User: What is the target, and where does the binder sit on it? These are the sequences.

Target: MPEMPKFTKSSAEVVERFRAALDRHAAPDLVLKPMFGYQCAWINGNMATGLFADEWWVRVSEPDRDALLALPGAHPFEPMPGRSMGRYVVLPPDVAAGTADLDAWLTKAFEFTRSMPPKVK

Starting antibody Fv: VH: QVQLQESGPGLVKPSETLSLTCTVSGGINDASFFSWIRQPPGKGLEWIGYISIDIPPDYNPSLKSRVTISVDTAKNQFSLNLNSVTAADTAVYYCARISFIILPSGGHAPVLDVWGQGTPVTVSS VL: DIVMTQSPLSLPVTPGEPASMSCRSSQSLLRSNGYSYLDWYLQKPGQSPQLLIYLASKRFSGVSDRFSGSGSGTNFTLKISRVEAEDVGVYYCMQLTKWPYTFGPGTKVDIK

The predicted pose of the binder on its target:
């Protein structure tokens, strides 16, 4: 029988860090709902932040995207080669590992996502 | 397991709009992208465009002025509208799912892992 | 747009024998991560295309190890080590390096 494509799992360490971050930002409108095997946080039906293997992406405003991409180690989230997903940016590894800088970027992602129109679930 | 099925009229008059729907059994999720690809009779394949739930569609520049792709998550469907058709738009139209394989080195690859059966469309008076 | 070419366009084969076909791109398909974004698809008669090979050389899940892909940059090869009757159809290469992604014209494989 043909097997489905396998996704590389996120490491236990990055999953734990992701869950701990969501706990620090807990709010009634913030929902953890896995998306195709990866951890993902949603606000009103819109994705705010998530994992793609061991990479941690955030969805932010255009000015915050530009500021984040200026940091060494950040890059656009590009599942389709050569085509960025707009305001989705992969955090630099040292930001994703650091609590203070990480929480500042997550706050920006949650603020932006809260400003978006709600989606029908 | 996901299955895709195209539906729509098989005959469209010149200058009118071709409208097709792809129904996704097993559901649509934000991690997946979906594409429309067509194949004129006896010829090769051409990307029309792709879409995901939260991302505006990307269209082949050759068709961009005439094409709209949209998604309806409540119905687990995505659709294709192609305006002002001519005989050159006669083709079998496929929908296909785009999935992502993550590589050990940290890269990833999109793959068209699930295809619909295709729906033939003839543009004729 | 990246233009894809394939040769031969028609490939008559004998069951049990090897087969080989080529795909060439007008621009390098190599990206900075070291991979060439080139897929191979088989369209059997009356069927939808099905994925065989991705990233030039990686077999998709469930694909027979009779199929192998090779090449990098602009020149790519698909080989079938021992042809079977079920391998009949049109083999398309497709690049995923630069949008719009483009297919080659196909190599039609037929049993003699």
């Amino acid at each position: 029988m043909p097997e489905m494509p396998k996704f590389t799992k996120s490491s236990a360490e990055v999953v734990e860090r992701f869950r701990a971050a969501l706990d620090r930002h807990a709010a009634p409108d913030l929902v953890l709902k896995p998306m195709f095997g990866y951890q993902c946080a949603w606000i009103n039906g819109n994705m705010a932040t998530g994992l793609f293997a061991d990479e941690w992406w955030v969805r932010v405003s255009e000015p915050d995207r530009d500021a984040l991409l200026a940091l060494p180690g950040a890059h656009p989230f590009e599942p389709m080669p050569g085509r960025s997903m707009g305001r989705y940016v992969v955090l630099p590894p040292d930001v994703a590992a650091g609590t203070a800088d990480l929480d500042a970027w997550l706050t920006k992602a949650f603020e932006f996502t809260r400003s978006m129109p709600p989606k029908v679930k | 397991q996901v299955q895709l099925q195209e539906s729509g009229p098989g005959l469209v008059k010149p200058s009118e709009t071709l409208s097709l729907t792809c129904t996704v059994s097993g559901g649509i999720n934000d991690a997946s992208f979906f594409s429309w690809i067509r194949q004129p009779p006896g010829k090769g394949l051409e990307w029309i465009g792709y879409i995901s739930i939260d991302i505006p569609p990307d269209y082949n520049p050759s068709l961009k002025s005439r094409v709209t792709i949209s998604v309806d998550t409540a119905k687990n469907q995505f659709s294709l509208n192609l305006n002002s058709v001519t005989a050159a738009d006669t083709a079998v139209y496929y929908c296909a799912r785009i999935s992502f394989i993550i590589l050990p080195s940290g890269g990833h690859a999109p793959v068209l892992d699930v295809w619909g059966q295709g729906t033939p469309v003839t543009v004729s008076s | 747009d990246i233009v894809m070419t394939q040769s031969p366009l028609s490939l008559p084969v004998t069951p049990g024998e090897p087969a080989s076909m080529s795909c060439r791109s007008s621009q390098s398909l190599l990206r900075s991560n070291g991979y060439s974004y080139l897929d191979w698809y088989l369209q059997k008669p009356g069927q939808s295309p099905q994925l065989l090979i991705y990233l030039a050389s990686k077999r998709f899940s469930g694909v027979s190890d009779r199929f192998s892909g090779s090449g990098s940059g602009t020149n790519f090869t698909l080989k079938i080590s021992r042809v079977e009757a079920e391998d009949v159809g049109v083999y398309y290469c497709m690049q995923l390096t630069k949008w719009p992604y483009t297919f080659g014209p196909g190599t039609k494989v037929d049993i003699k």

Model: The target is a TfoX N-terminal domain-containing protein from Chloroflexota. The site is mostly loops, with a nonpolar stretch at target Pro79, Met80 and Pro81, plus Arg83, the strand residue Phe52 and part of the N-terminus. Every structure and outcome here is computed, and none is measured. Antibody numbering runs sequentially along each chain.

User: In the first round, does light-chain Thr97Ile help or hurt predicted binding?

Model: Neither. Threonine only grazes target Pro81, and isoleucine grazes Pro81 and Gly82, while light-chain Arg31 loses its contact with Pro81. The position seems peripheral, and the starting design remains the running best.

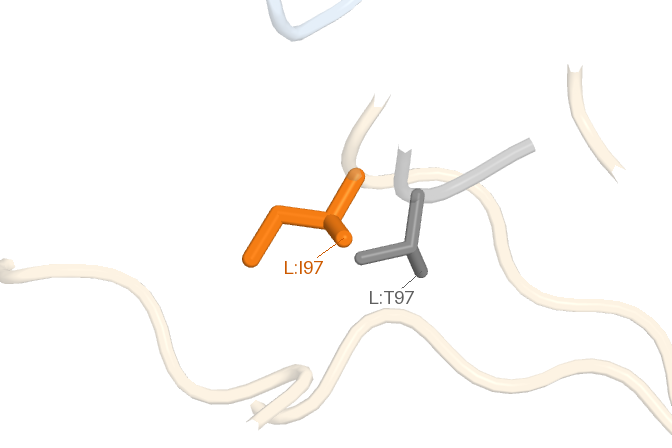
Light-chain Thr97Ile has the old side chain in gray and the new in orange, with no target residue (blue in close-ups) near enough to draw. The close-ups each come from a single predicted structure, whose polar contacts are dashed; the text goes by what most predictions agree on, which may be fewer bonds.

User: Does heavy-chain Ile102Val leave predicted binding unchanged?

Model: Yes, about unchanged. Both residues rest against target Thr8 and Ala53, and valine adds a hydrogen bond from its backbone to Thr8. The smaller branched side chain apparently covers this patch as well, but brings no gain, so isoleucine stays.

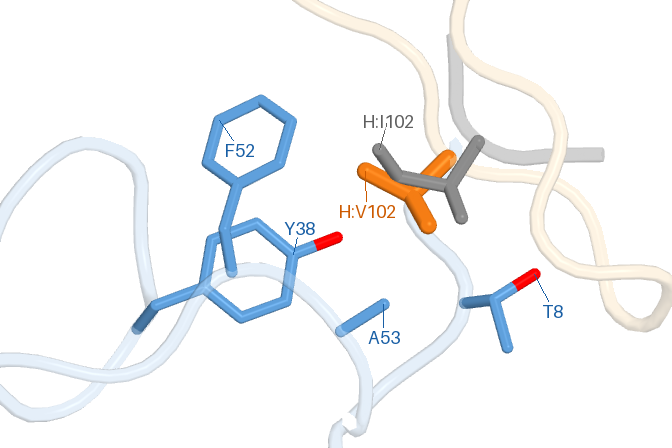
Heavy-chain Ile102Val is shown with target Thr8, Tyr38, Phe52 and Ala53.

User: Is light-chain Leu96Lys predicted to be better, worse or a tie?

Model: A tie. Either side chain just brushes target Pro81, probably too lightly for the added charge to matter. The swap is not kept.

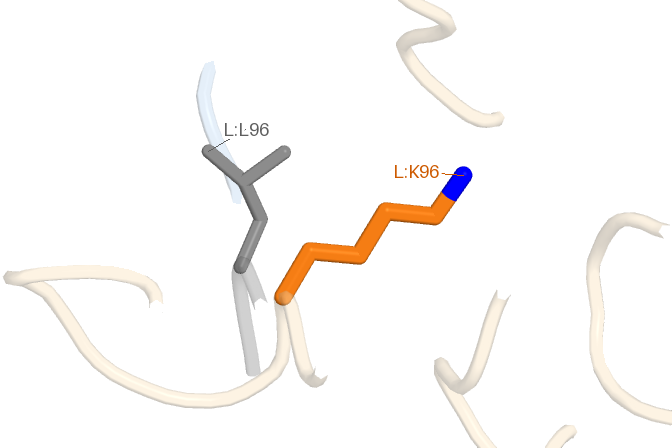
Light-chain Leu96Lys is shown with no target residue close enough to draw.

User: Does heavy-chain His108Arg help or hurt in the predictions?

Model: It hurts. Histidine lies against target Phe52 and Pro79 and hydrogen-bonds to the backbone of Glu78 and Pro79. The arginine variant has no reliable pose, so its contacts are unknown. A long, charged side chain may be unable to reproduce the compact ring's fit. Histidine stays.

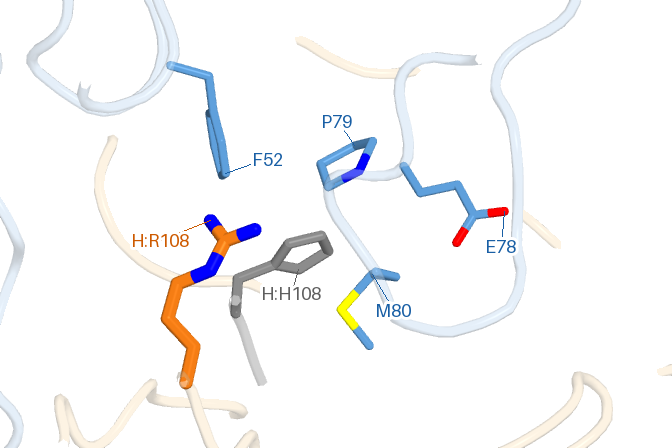
Heavy-chain His108Arg is shown with target Phe52, Glu78, Pro79 and Met80.

User: Does heavy-chain Asp58Ser leave modelled binding unchanged?

Model: Yes, essentially. The salt bridge to target Arg83 becomes a hydrogen bond, and heavy-chain Tyr50 also gains a hydrogen bond to that arginine. These neutral partners may make up for the lost charge pair. The running best keeps aspartate.

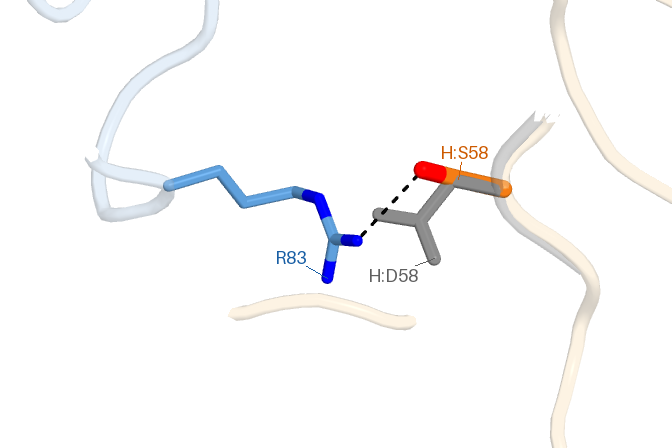
Heavy-chain Asp58Ser is shown with target Arg83, the old binder laid onto the new pose.

User: How do the predictions tag heavy-chain Pro110Ile: better, worse or tie?

Model: Better, by a large margin. Both residues sit against target Met80 and Pro81. Elsewhere, heavy-chain Asp113 gains contact with target Met4, while heavy-chain Phe33 loses target Pro79 and heavy-chain Phe100 loses target Met80. These shifts alone do not explain the gain. Isoleucine may fit the nonpolar surface more closely, or removing proline may let CDR-H3 relax. This becomes the running best.

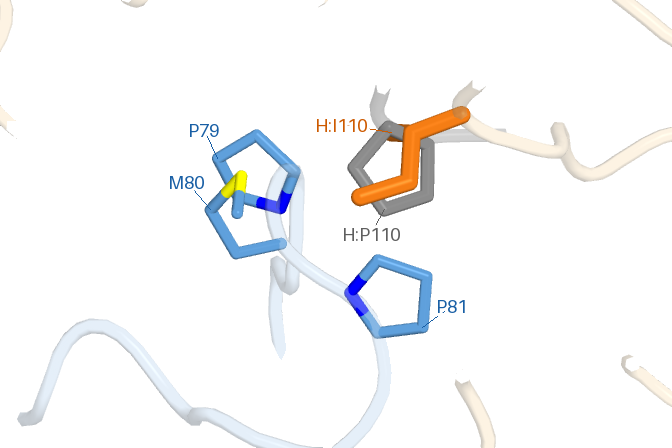
Heavy-chain Pro110Ile is shown with target Pro79, Met80 and Pro81.

User: On that design, does heavy-chain Ile102Pro help or hurt predicted binding?

Model: It hurts badly. Proline keeps the contact with target Thr8 but loses Ala53. Heavy-chain His108 also loses its hydrogen bond to target Glu78, and heavy-chain Asp113 leaves target Met4, though heavy-chain Asp58 gains packing against target Arg83. Since valine is tolerated here, proline's constrained backbone may be distorting the loop. The swap is dropped.

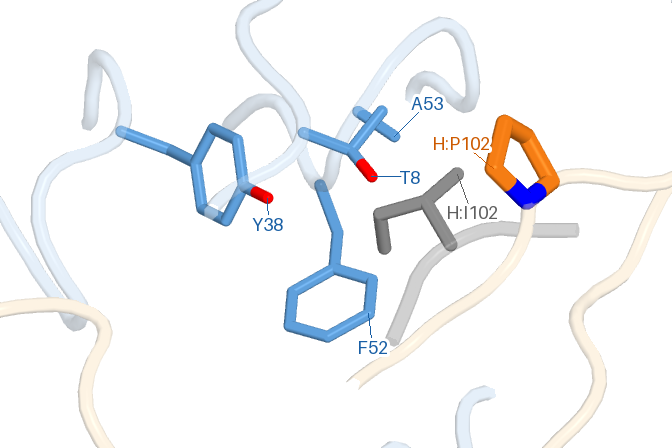
Heavy-chain Ile102Pro is shown with target Thr8, Tyr38, Phe52 and Ala53.

User: Does heavy-chain His108Tyr leave computed binding unchanged?

Model: No, computed binding falls sharply. The variant cannot be placed on the target with confidence, so any explanation is tentative. Tyrosine offers a ring but lacks the ring nitrogens that let histidine bond to the backbone of target Glu78 and Pro79. The running best stands.

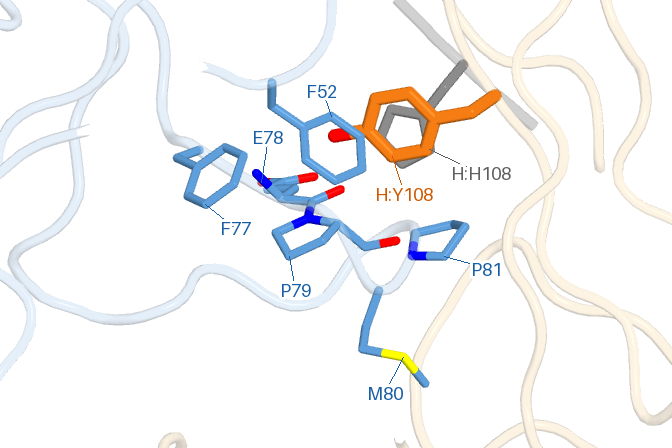
Heavy-chain His108Tyr is shown with target Phe52 and the stretch from Phe77 to Pro81.

User: Is heavy-chain Ile98Leu expected to be better, worse or a tie?

Model: A tie. Both isomers contact target Met80, which seems to accept either nonpolar shape. Heavy-chain Asp113 loses a contact with target Pro5 at no evident cost. Isoleucine is retained.

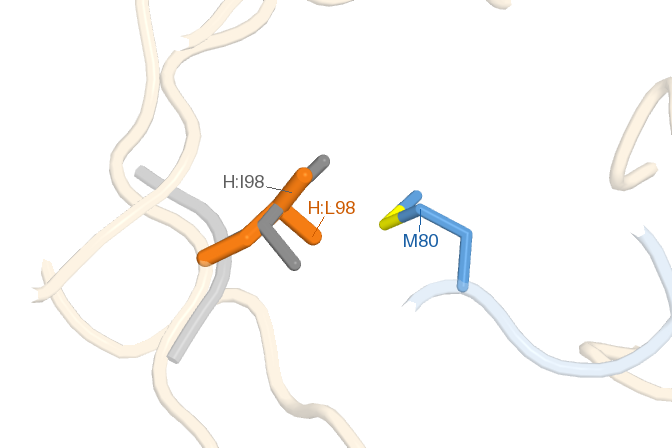
Heavy-chain Ile98Leu is shown with target Met80.

User: Does heavy-chain Ile55Val help or hurt modelled binding?

Model: Neither. In the running best, isoleucine leans on target Phe36, whereas valine meets Met85. Heavy-chain Ser99 picks up target Pro5 as heavy-chain Asp113 loses target Met4. The exchanges appear to balance, and the swap is not carried forward.

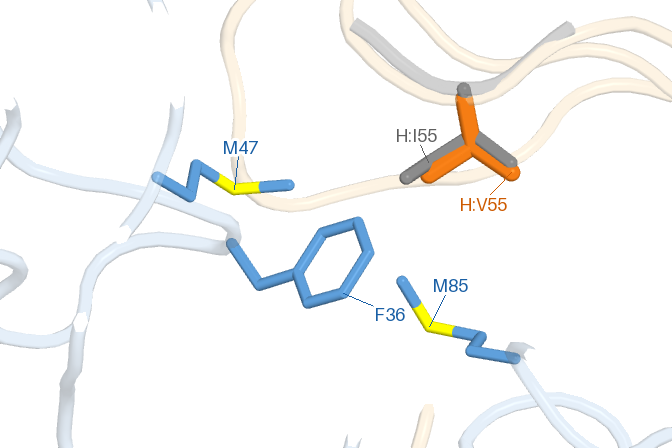
Heavy-chain Ile55Val is shown with target Phe36, Met47 and Met85.

User: Does heavy-chain Gly107Trp leave predicted binding unchanged?

Model: No, predicted binding drops steeply. Glycine only skims target Glu55, while tryptophan lies against target Lys6 and the antibody adopts a different pose. The original arrangement may lack room for a bulky ring, or may need glycine's flexibility. Glycine stays.

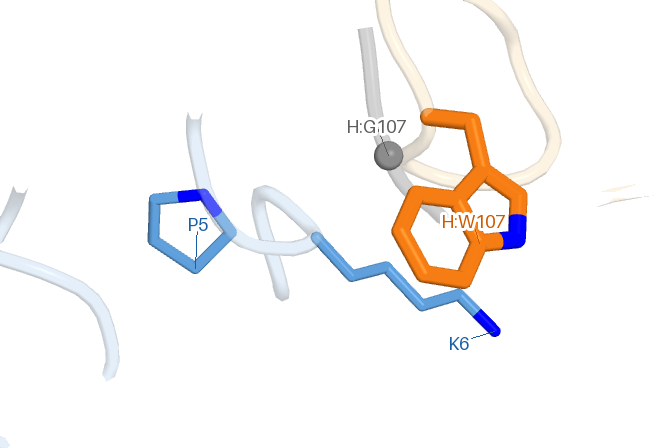
Heavy-chain Gly107Trp is shown with target Pro5 and Lys6, the old binder laid onto the new pose.

User: Which tag fits the prediction for heavy-chain Ile110Arg: better, worse or tie?

Model: Worse, by far. Arginine still contacts target Met80 and Pro81 and adds a hydrogen bond to the Pro79 backbone. However, heavy-chain Phe100 loses target Pro79, and heavy-chain Asp30 trades a backbone hydrogen bond with target Phe36 for contact with Gly37, while heavy-chain Ser52 settles against Phe36. Placing a charge on this nonpolar patch probably costs more than the new bond returns. Isoleucine stays.

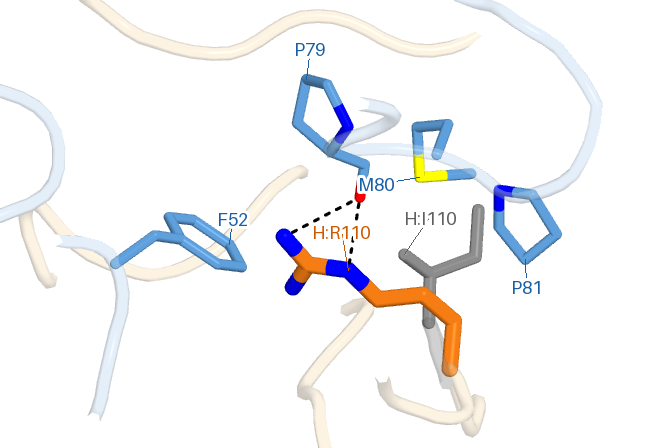
Heavy-chain Ile110Arg is shown with target Phe52, Pro79, Met80 and Pro81.

User: Does heavy-chain Phe33Ile help or hurt computed binding?

Model: It helps. Phenylalanine touches target Phe36 and Met80, whereas isoleucine keeps only Phe36, and heavy-chain Asp113 loses target Met4. Lost contacts do not account for an improvement, though a smaller nonpolar side chain might ease crowding. This is the new running best.

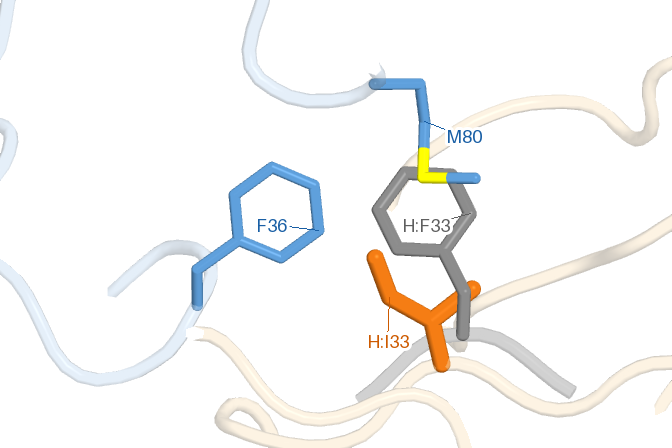
Heavy-chain Phe33Ile is shown with target Phe36 and Met80.

User: Does heavy-chain Ser52Val leave expected binding unchanged?

Model: No, it is expected to go down. Serine hardly reaches target Phe36. Valine presses against it, but heavy-chain Ile55 loses its own contact with that ring. The added bulk may displace a useful neighbor, and serine is kept.

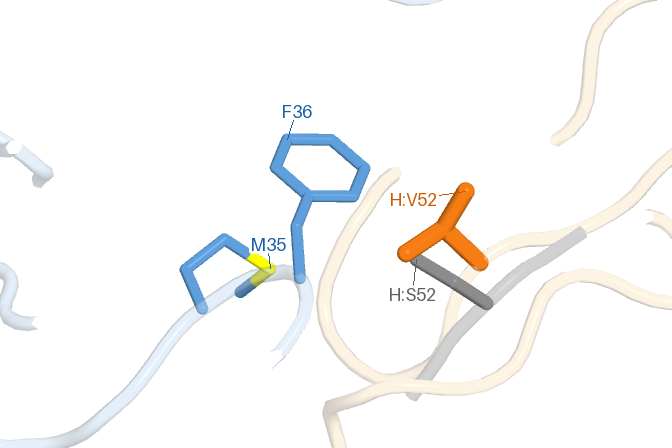
Heavy-chain Ser52Val is shown with target Met35 and Phe36.

User: Is heavy-chain Ala109Thr predicted to be better, worse or a tie?

Model: Better. Alanine has no consistent target contact, and threonine only grazes target Pro81. Heavy-chain Asp30 gains a hydrogen bond to the backbone of target Gly37, while light-chain Arg31 loses its contact with target Pro81. The benefit may be indirect, with the branched side chain shaping CDR-H3. The swap joins the running best.

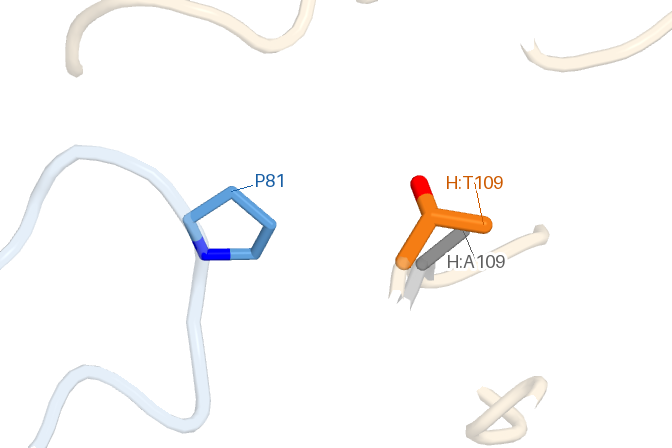
Heavy-chain Ala109Thr is shown with target Pro81.

User: On this updated design, does heavy-chain His108Tyr help or hurt predicted binding?

Model: It hurts. Tyrosine lies against target Phe52, Glu78 and Pro79 but makes none of histidine's hydrogen bonds to the backbone. Heavy-chain Asp30 also loses its bond to target Gly37, and heavy-chain Ile55 loses target Met85. This round suggests that ring packing alone cannot replace histidine, which stays.

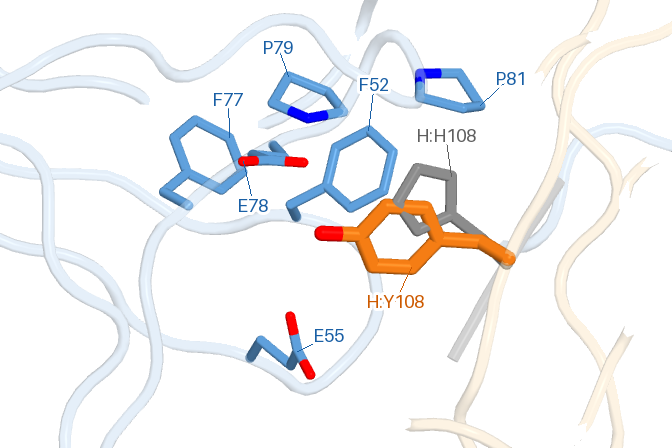
Heavy-chain His108Tyr is shown with target Phe52, Glu55, Phe77, Glu78, Pro79 and Pro81.

User: Which design ranks best overall?

Model: The one carrying heavy-chain Pro110Ile, Phe33Ile and Ala109Thr, with the light chain unchanged. Its predicted binding is far better than the start's, and its interface is modelled with confidence.

Final design: VH: QVQLQESGPGLVKPSETLSLTCTVSGGINDASIFSWIRQPPGKGLEWIGYISIDIPPDYNPSLKSRVTISVDTAKNQFSLNLNSVTAADTAVYYCARISFIILPSGGHTIVLDVWGQGTPVTVSS VL: DIVMTQSPLSLPVTPGEPASMSCRSSQSLLRSNGYSYLDWYLQKPGQSPQLLIYLASKRFSGVSDRFSGSGSGTNFTLKISRVEAEDVGVYYCMQLTKWPYTFGPGTKVDIK

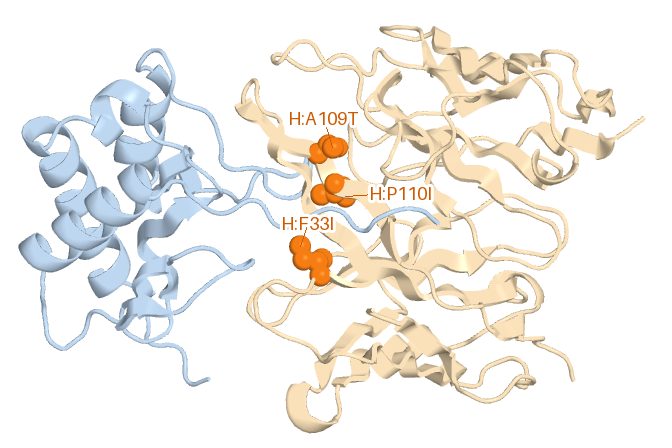
The whole final complex shows the target in pale blue and the binder in pale orange, with side chains that differ from the start as orange spheres.

User: What does this target want from a binder?

Model: The predictions favor nonpolar and aromatic cover for target Pro79, Met80 and Pro81. Isoleucine suits heavy-chain 110, alongside heavy-chain Tyr50, Ile98 and Phe100 and light-chain Tyr37 and Tyr101. They favor histidine at heavy-chain 108, which combines packing with hydrogen bonds to the target backbone, and threonine beside it at 109. Near target Phe36, they prefer isoleucine to phenylalanine at heavy-chain 33, and serine to valine at heavy-chain 52. Similar aliphatic side chains are tolerated at heavy-chain 55, 98 and 102, and target Arg83 accepts aspartate or serine at heavy-chain 58.

In the heavy chain's CDR-H3, the predictions argue against proline at 102, tryptophan at 107, arginine or tyrosine at 108, and arginine at 110.